The binder covers a surface of a DUF6699 domain-containing protein from Strophariaceae that is made largely of loops and strands. Aromatic and other nonpolar side chains lie there alongside exposed backbone and several arginines. The binder is a helical minibinder of 74 residues.

Target sequence: MTELIINPLLAYSQHDLAPQSLGGPFPCPIVWDMRRPTEYVHYIGSGQPLTFADLAQLATQPLRESLEITCGFFPGDWPIKITRPAGITVTDVLEAICASMLRRISHAEWNALSEREQGRIKKEFDARWQAADDGGECRQNGVLRKDCLLQHTLFGGLSVYPGMQDKLILSVRRAR

Starting binder sequence: MLEELLRAFQEGTLQEMIAAAEQGNDDAIRKLLRELFGVPEELLEDDETFHEYKFIFFEAMANLFQRLHRERRQ

Structure prediction before any mutation:
């Protein structure tokens, strides 16, 4: 039985957790603010964008035609489901996360948030539409999932859920 | 925090609460922070403080999952 291996470009990579490992290196080799398009993904050290060859790599070994990505840090139950009969690629993963972040938050999800959380997210939403060239339309379209990330907007890598070959856990990092 | 979480996961204690926390259930996360990690309840009432502990909790979970997965590969 082969255990799933996540492409190193996407993999959460962390040494044994030390009690004071704060302010350490990023947990994966790419830097990406998930609120931005995937073209802004770049290597942490060099700052260079990913190449077409990098993006075309399979996301996992062995390849998977179907994956589900979840993140417990998100304020909602937002599973990201990916299907690709030829095998899910690095690009497919990044694009699926990006597309999920562009979805509107539902009224039920909004109403389940505390008043304080709603206020913090509204500040992110207001900053977004006030900066947009099409601000009136952005305002009318409402709060997006990406407005809810607050300070933890960076992609932090993927981990395999123990005992499940098709479920990955997304980590996030604080933006600074 | 990792060692306490690893012990709870291996012993099968709090499995339902850990699963709920993984799905973003903030009440489950708060309960785990209080009961497993001893975080005072008054600290968790502040949203910014809770968010920092939530981040630390999920960093520990990712580390645990990576270790458990690595062990399976061997």
């Amino acid at each position: 039985m082969t255990e799933l291996i996540i492409n190193p470009l996407l993999a959460y990579s962390q040494h044994d957790l030390a009690p004071q490992s704060l302010g350490g290196p990023f947990p994966c080799p790419i830097v990406w603010d998930m609120r931005r398009p995937t073209e802004y993904v770049h290597y942490i050290g060099s700052g260079q964008p990913l190449t077409f060859a990098d993006l075309a790599q399979l996301a996992t070994q062995p390849l998977r035609e179907s994956l589900e990505i979840t993140c417990g840090f998100f304020p909602g139950d937002w599973p990201i489901k990916i299907t690709r009969p030829a095998g899910i690629t690095v690009t497919d993963v990044l694009e699926a996360i990006c597309a999920s972040m562009l979805r509107r938050i539902s009224h039920a999800e909004w109403n389940a948030l505390s008043e304080r959380e709603q206020g913090r997210i509204k500040k992110e939403f207001d900053a977004r539409w006030q900066a947009a060239d099409d601000g009136g339309e952005c305002r009318q379209n409402g709060v997006l999932r990406k407005d809810c990330l607050l300070q933890h907007t960076l992609f932090g890598g993927l981990s395999v859920y123990p005992g499940m070959q098709d479920k990955l856990i997304l980590s996030v990092r604080r933006a600074r | 925090m990792l060692e306490e979480l690893l012990r709870a996961f291996q012993e099968g204690t709090l499995q339902e609460m850990i699963a709920a926390a993984e799905q973003g259930n903030d009440d489950a996360i708060r309960k785990l922070l209080r009961e497993l990690f001893g975080v005072p309840e008054e600290l968790l009432e502040d949203d910014e403080t809770f968010h920092e502990y939530k981040f630390i909790f999920f960093e520990a979970m990712a580390n645990l999952f990576q270790r458990l997965h690595r062990e399976r590969r061997q």

All structures and changes in binding described here come from computation, and none has been checked by experiment.

## Round 1: A21->L

A21, in the binder's second helix, only grazes target G72. With leucine in its place, predicted binding is weaker, and no reliable pose emerges. There may be too little room for a larger side chain.

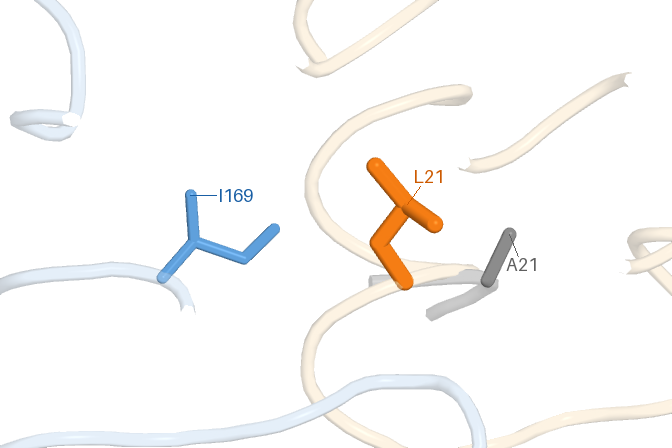
A21->L near target I169, with the old side chain in gray, the new one in orange and target residues in blue. Dashes in these pictures mark polar contacts in a single prediction; the text follows the consensus of the predictions, so the two can differ.

## Round 2: D47->Q

Binder D47, in the fifth helix, rests against target R116. The calculation disfavors glutamine and leaves the binder's placement uncertain. Removing a negative charge beside an arginine is a plausible cause.

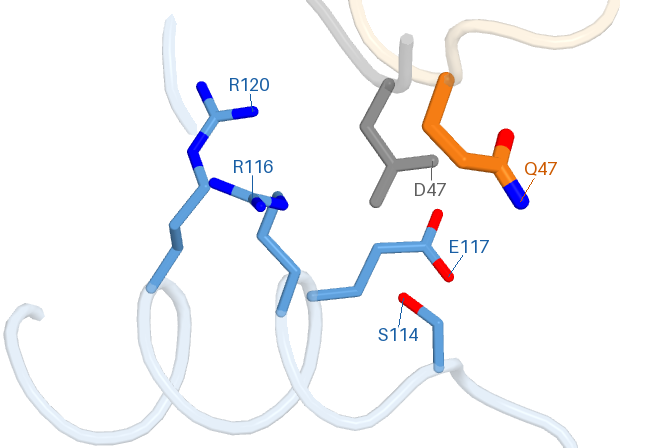
D47->Q with target S114, R116, E117 and R120.

## Round 3: E22->L

In the binder's second helix, E22 lies against target Y161 and hydrogen-bonds to it, while its backbone pairs with that of target G72. Leucine is predicted to be tolerated, with little change, so E22 stays. L22 keeps the packing on Y161 without the hydrogen bonds, suggesting that the glutamate's polar group is dispensable.

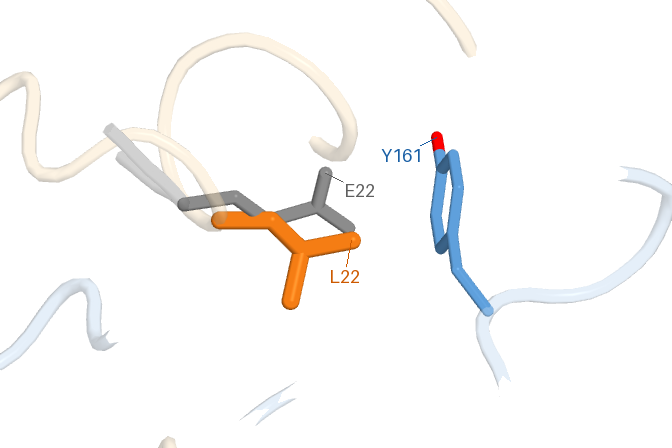
E22->L beside target Y161.

## Round 4: A62->F

Binder A62, in the fifth helix, sits against target Y12. Phenylalanine underperforms in silico and yields no dependable pose. The helix probably comes too close to the target here to admit a ring.

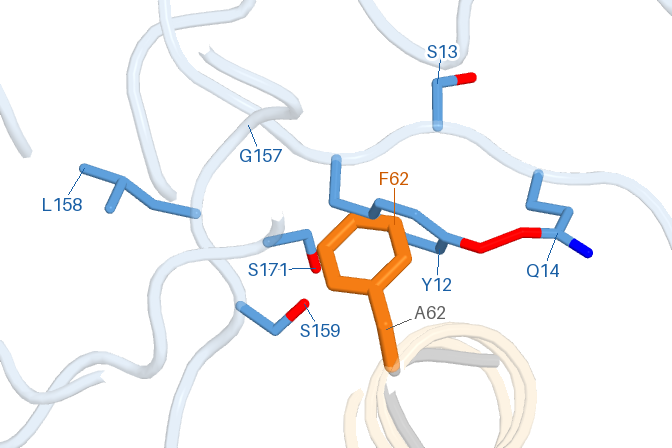
A62->F, laid onto the earlier design's pose, with target Y12, S13, Q14, G157, L158, S159 and S171.

## Round 5: F58->M

One helical turn earlier, binder F58 lies over target G72 and F73. Methionine is predicted to be damaging, and the complex cannot be modelled with confidence. A flat, rigid ring likely covers this glycine and its aromatic neighbor better than a flexible chain does.

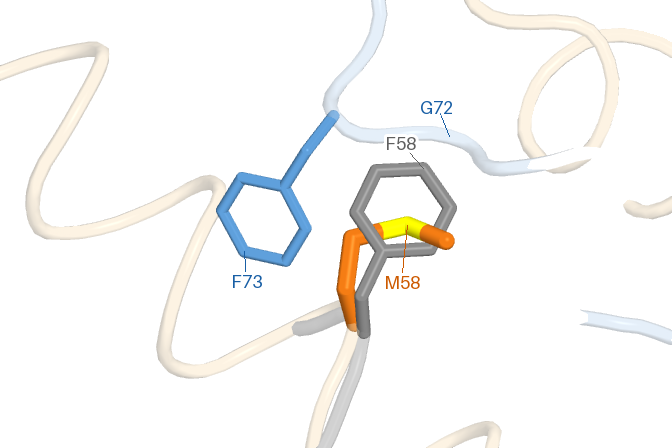
F58->M with target G72 and F73.

## Round 6: E52->R

Binder E52, also in the fifth helix, forms a salt bridge with target R174. Predicted binding is weaker with arginine, and the pose becomes unreliable. The charge reversal presumably turns attraction into repulsion.

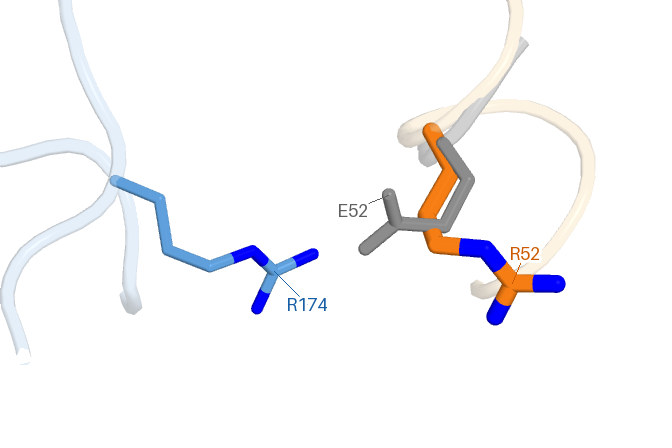
E52->R, laid onto the earlier design's pose, with target R174.

## Round 7: E22->Y

Tyrosine replaces the binder glutamate that contacts target G72 and Y161. This mutation is strongly favored by the calculation and is carried forward.

Y22 packs against target T70, G72, Y161 and I169, and its backbone hydrogen-bonds to T70. Next door, binder Q23 gains a backbone pairing with target D77. Since leucine made little difference, nonpolar character alone seems insufficient, and the gain probably comes from the ring's breadth and reach.

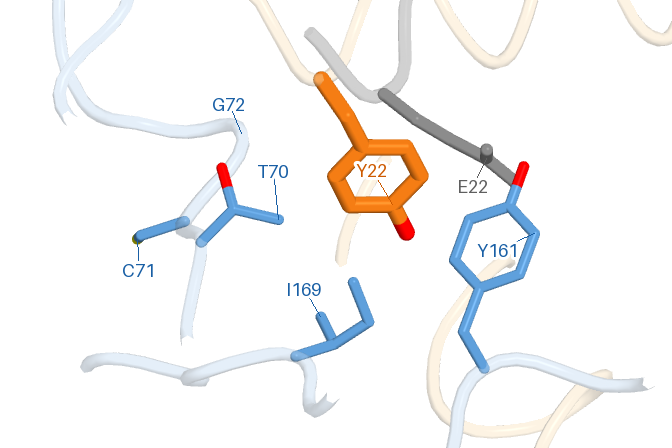
E22->Y with target T70, C71, G72, Y161 and I169.

## Round 8: E59->P

Binder E59, in the middle of the fifth helix, hydrogen-bonds to target Y12. Proline is predicted to be severely damaging, and no trustworthy pose remains. It removes the bonding side chain and lacks the backbone NH that a helix needs, so it may distort the main binding helix.

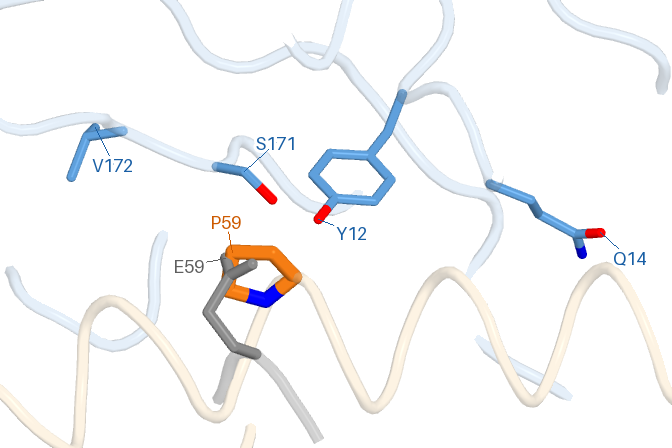
E59->P with target Y12, Q14, S171 and V172.

## Round 9: H51->D

Binder H51, early in the fifth helix, touches target E117 and hydrogen-bonds to both E117 and R120. The aspartate variant outperforms in silico and becomes the best design so far.

D51 makes a salt bridge with R120, and binder D47 gains one with target R116. Binder E52 loses its bridge to target R174 in this model, and D47 its hydrogen bond to target S114. On balance, more negative charge appears to suit this pair of arginines.

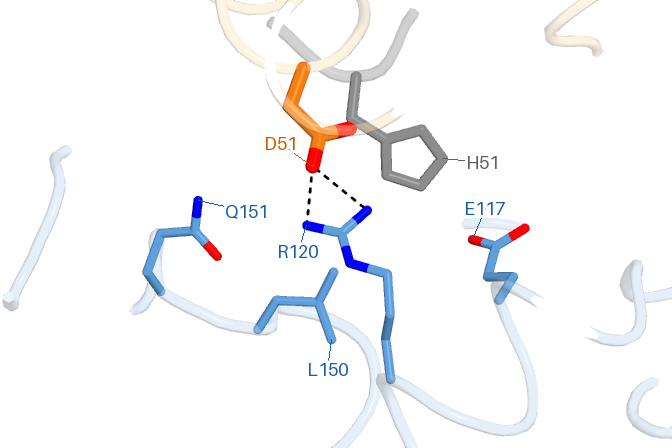
H51->D with target E117, R120, L150 and Q151.

## Round 10: A19->S

A19, in the binder's second helix, brushes target Y161. Serine leaves predicted binding about the same and is not kept. It makes no lasting contact with the target, so its hydroxyl seems to have nothing to contribute.

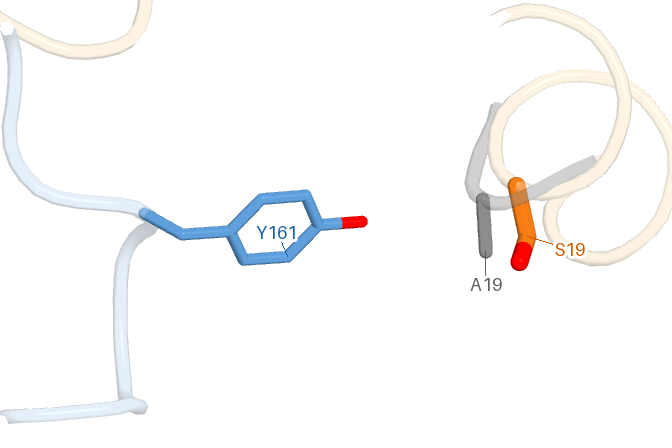
A19->S near target Y161.

## Round 11: H69->N

Late in the binder's fifth helix, H69 leans on target E3 and L4 and hydrogen-bonds to the L4 backbone. Asparagine is predicted to be advantageous and joins the design.

N69 instead bonds to the backbone of target V160 and packs on P162. Elsewhere, binder F9 gains contact with target Y161, and binder E59 with target Y12. The compact amide may fit this exposed backbone better than the histidine ring does.

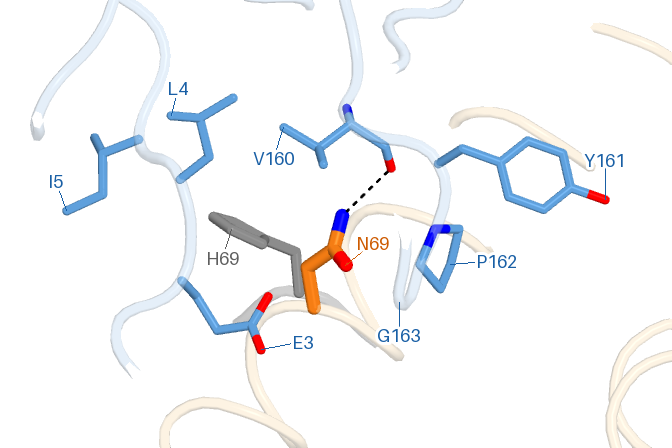
H69->N with target E3, L4, I5, V160, Y161, P162 and G163.

## Round 12: Y22->P

In the best design so far, binder Y22 rests on target I169. With proline, predicted binding is far weaker.

P22 still touches I169, but binder Q23 loses its packing and backbone pairing with target D77, and binder F9 loses target Y161. Because the smaller leucine and glutamate also lack the ring and fared worse than tyrosine, its loss likely matters, and proline may further disturb the helix backbone.

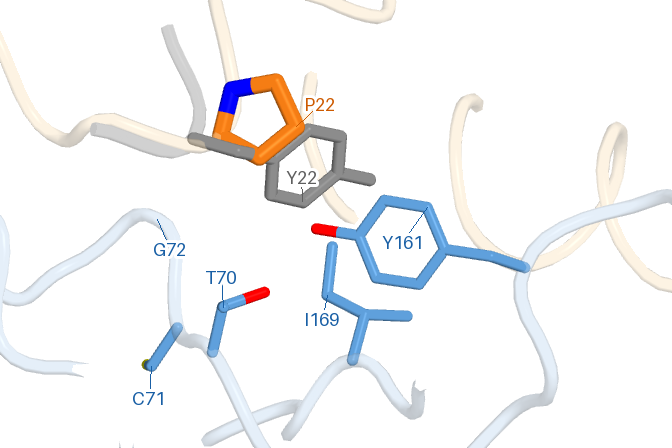
Y22->P with target T70, C71, G72, Y161 and I169.

## Round 13: D51->N

Binder D51 holds a salt bridge with target R120. Asparagine is disfavored by the calculation. N51 only skims target F73, R120 and L150. The two side chains are nearly the same shape, so this result, together with the gain over histidine, points to charge as the useful property.

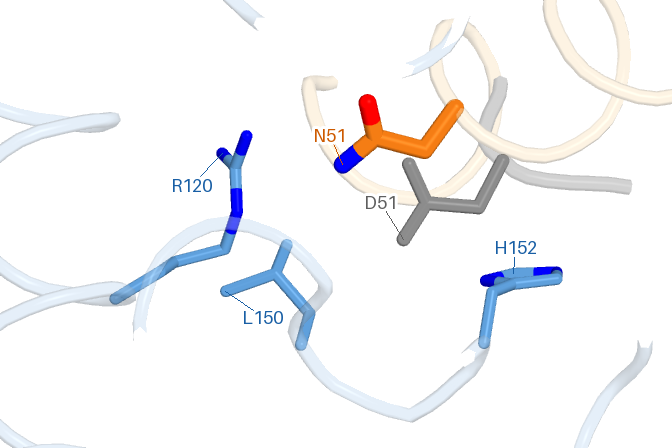
D51->N with target R120, L150 and H152.

## Round 14: L43->K

L43, in the binder's fourth helix, has no persistent contact with the target. Lysine is predicted to be tolerated but brings no clear gain, and L43 is retained. K43 also stays off the interface, which probably explains the indifference.

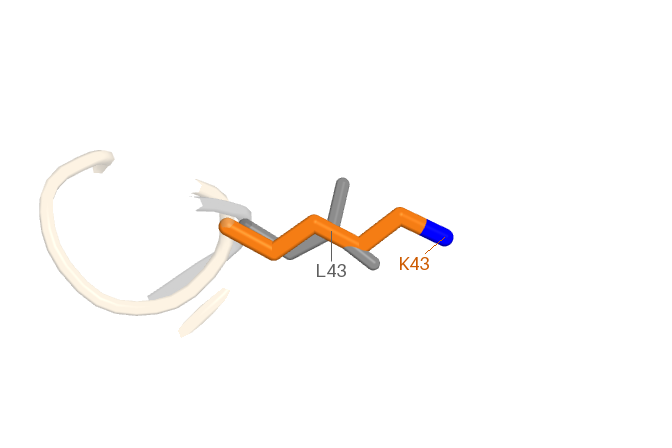
L43->K, with no target residue close enough to be drawn.

## Round 15: Q66->V

Binder Q66, in the fifth helix, packs on target Y12 and Q14 and hydrogen-bonds to the backbone of both. Predicted binding is stronger with valine, which is carried forward.

V66 keeps the packing and gives up the hydrogen bonds. Binder N63 now packs on Y12, and binder E52 reaches target P19 and Q20, while binder D47 and F55 lose packing on target R116 and F73, respectively. The shorter side chain may let the helix settle differently, showing that a hydrogen bond is not always worth preserving.

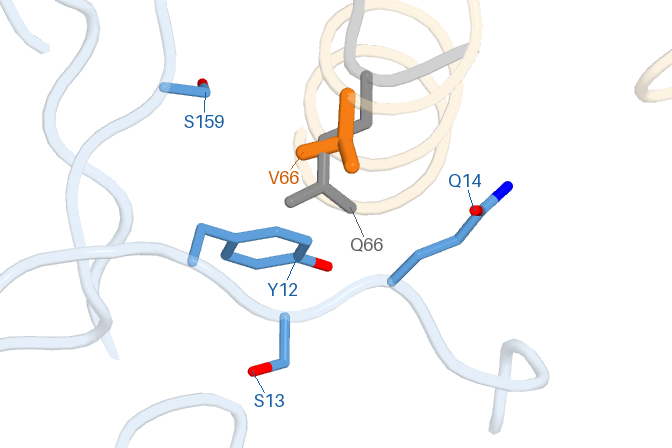
Q66->V with target Y12, S13, Q14 and S159.

## Round 16: I18->V

I18, in the binder's second helix, is in marginal contact with target Y161. Valine underperforms in silico, so I18 stays. V18 touches Y161 just as lightly, and this contact does not explain the result. Farther away, the packing shifts of the previous round at binder D47, E52 and F55 are reversed, hinting at an indirect effect on how the binder sits.

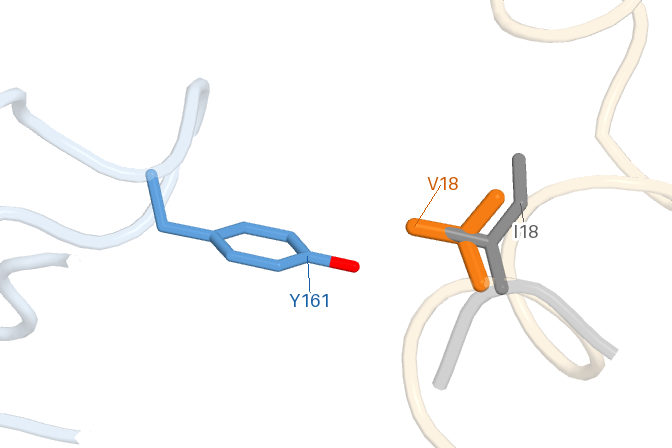
I18->V near target Y161.

## The resulting design

The best design overall carries E22->Y + H51->D + Q66->V + H69->N. Its predicted binding is far stronger than that of the starting design, and its interface is modelled with confidence.

Final binder sequence: MLEELLRAFQEGTLQEMIAAAYQGNDDAIRKLLRELFGVPEELLEDDETFDEYKFIFFEAMANLFVRLNRERRQ

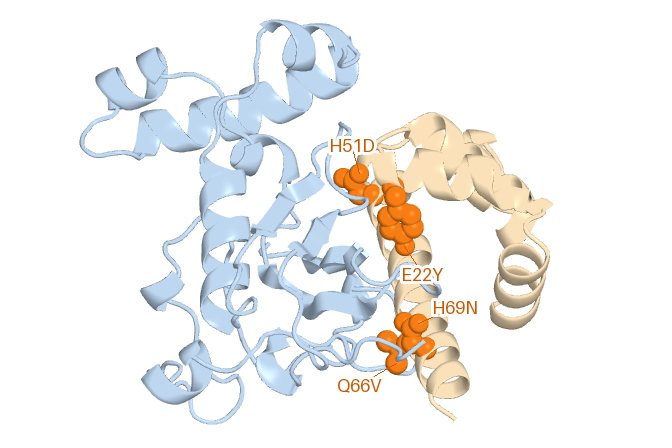
The whole final complex, with the target in pale blue, the binder in pale orange and side chains that differ from the start as orange spheres.

## What this target wants

The predictions favor aromatic side chains on the target's nonpolar patches: tyrosine at binder position 22, against target Y161 and I169, and phenylalanine at 58, over target G72 and F73. Binder F9 and F65 also pack on target Y161 and P162, although neither was varied.

Facing target R116, R120 and R174, they favor acidic residues at binder positions 47, 51 and 52. Binder E59 links target Y12 and R173, but only proline was tried there, so the value of its charge is unresolved.

Farther along the fifth helix, compact side chains do best in the calculations: alanine at 62 and valine at 66 against the loop bearing target Y12, and asparagine at 69 to bond with the backbone of target V160.

The predictions argue against added bulk at binder positions 21 and 62, shortening I18, neutralizing or reversing the acids that face arginines, and proline at the helical positions 22 and 59. The substitutions tried at 19 and 43, on or beyond the rim of the interface, make little computed difference.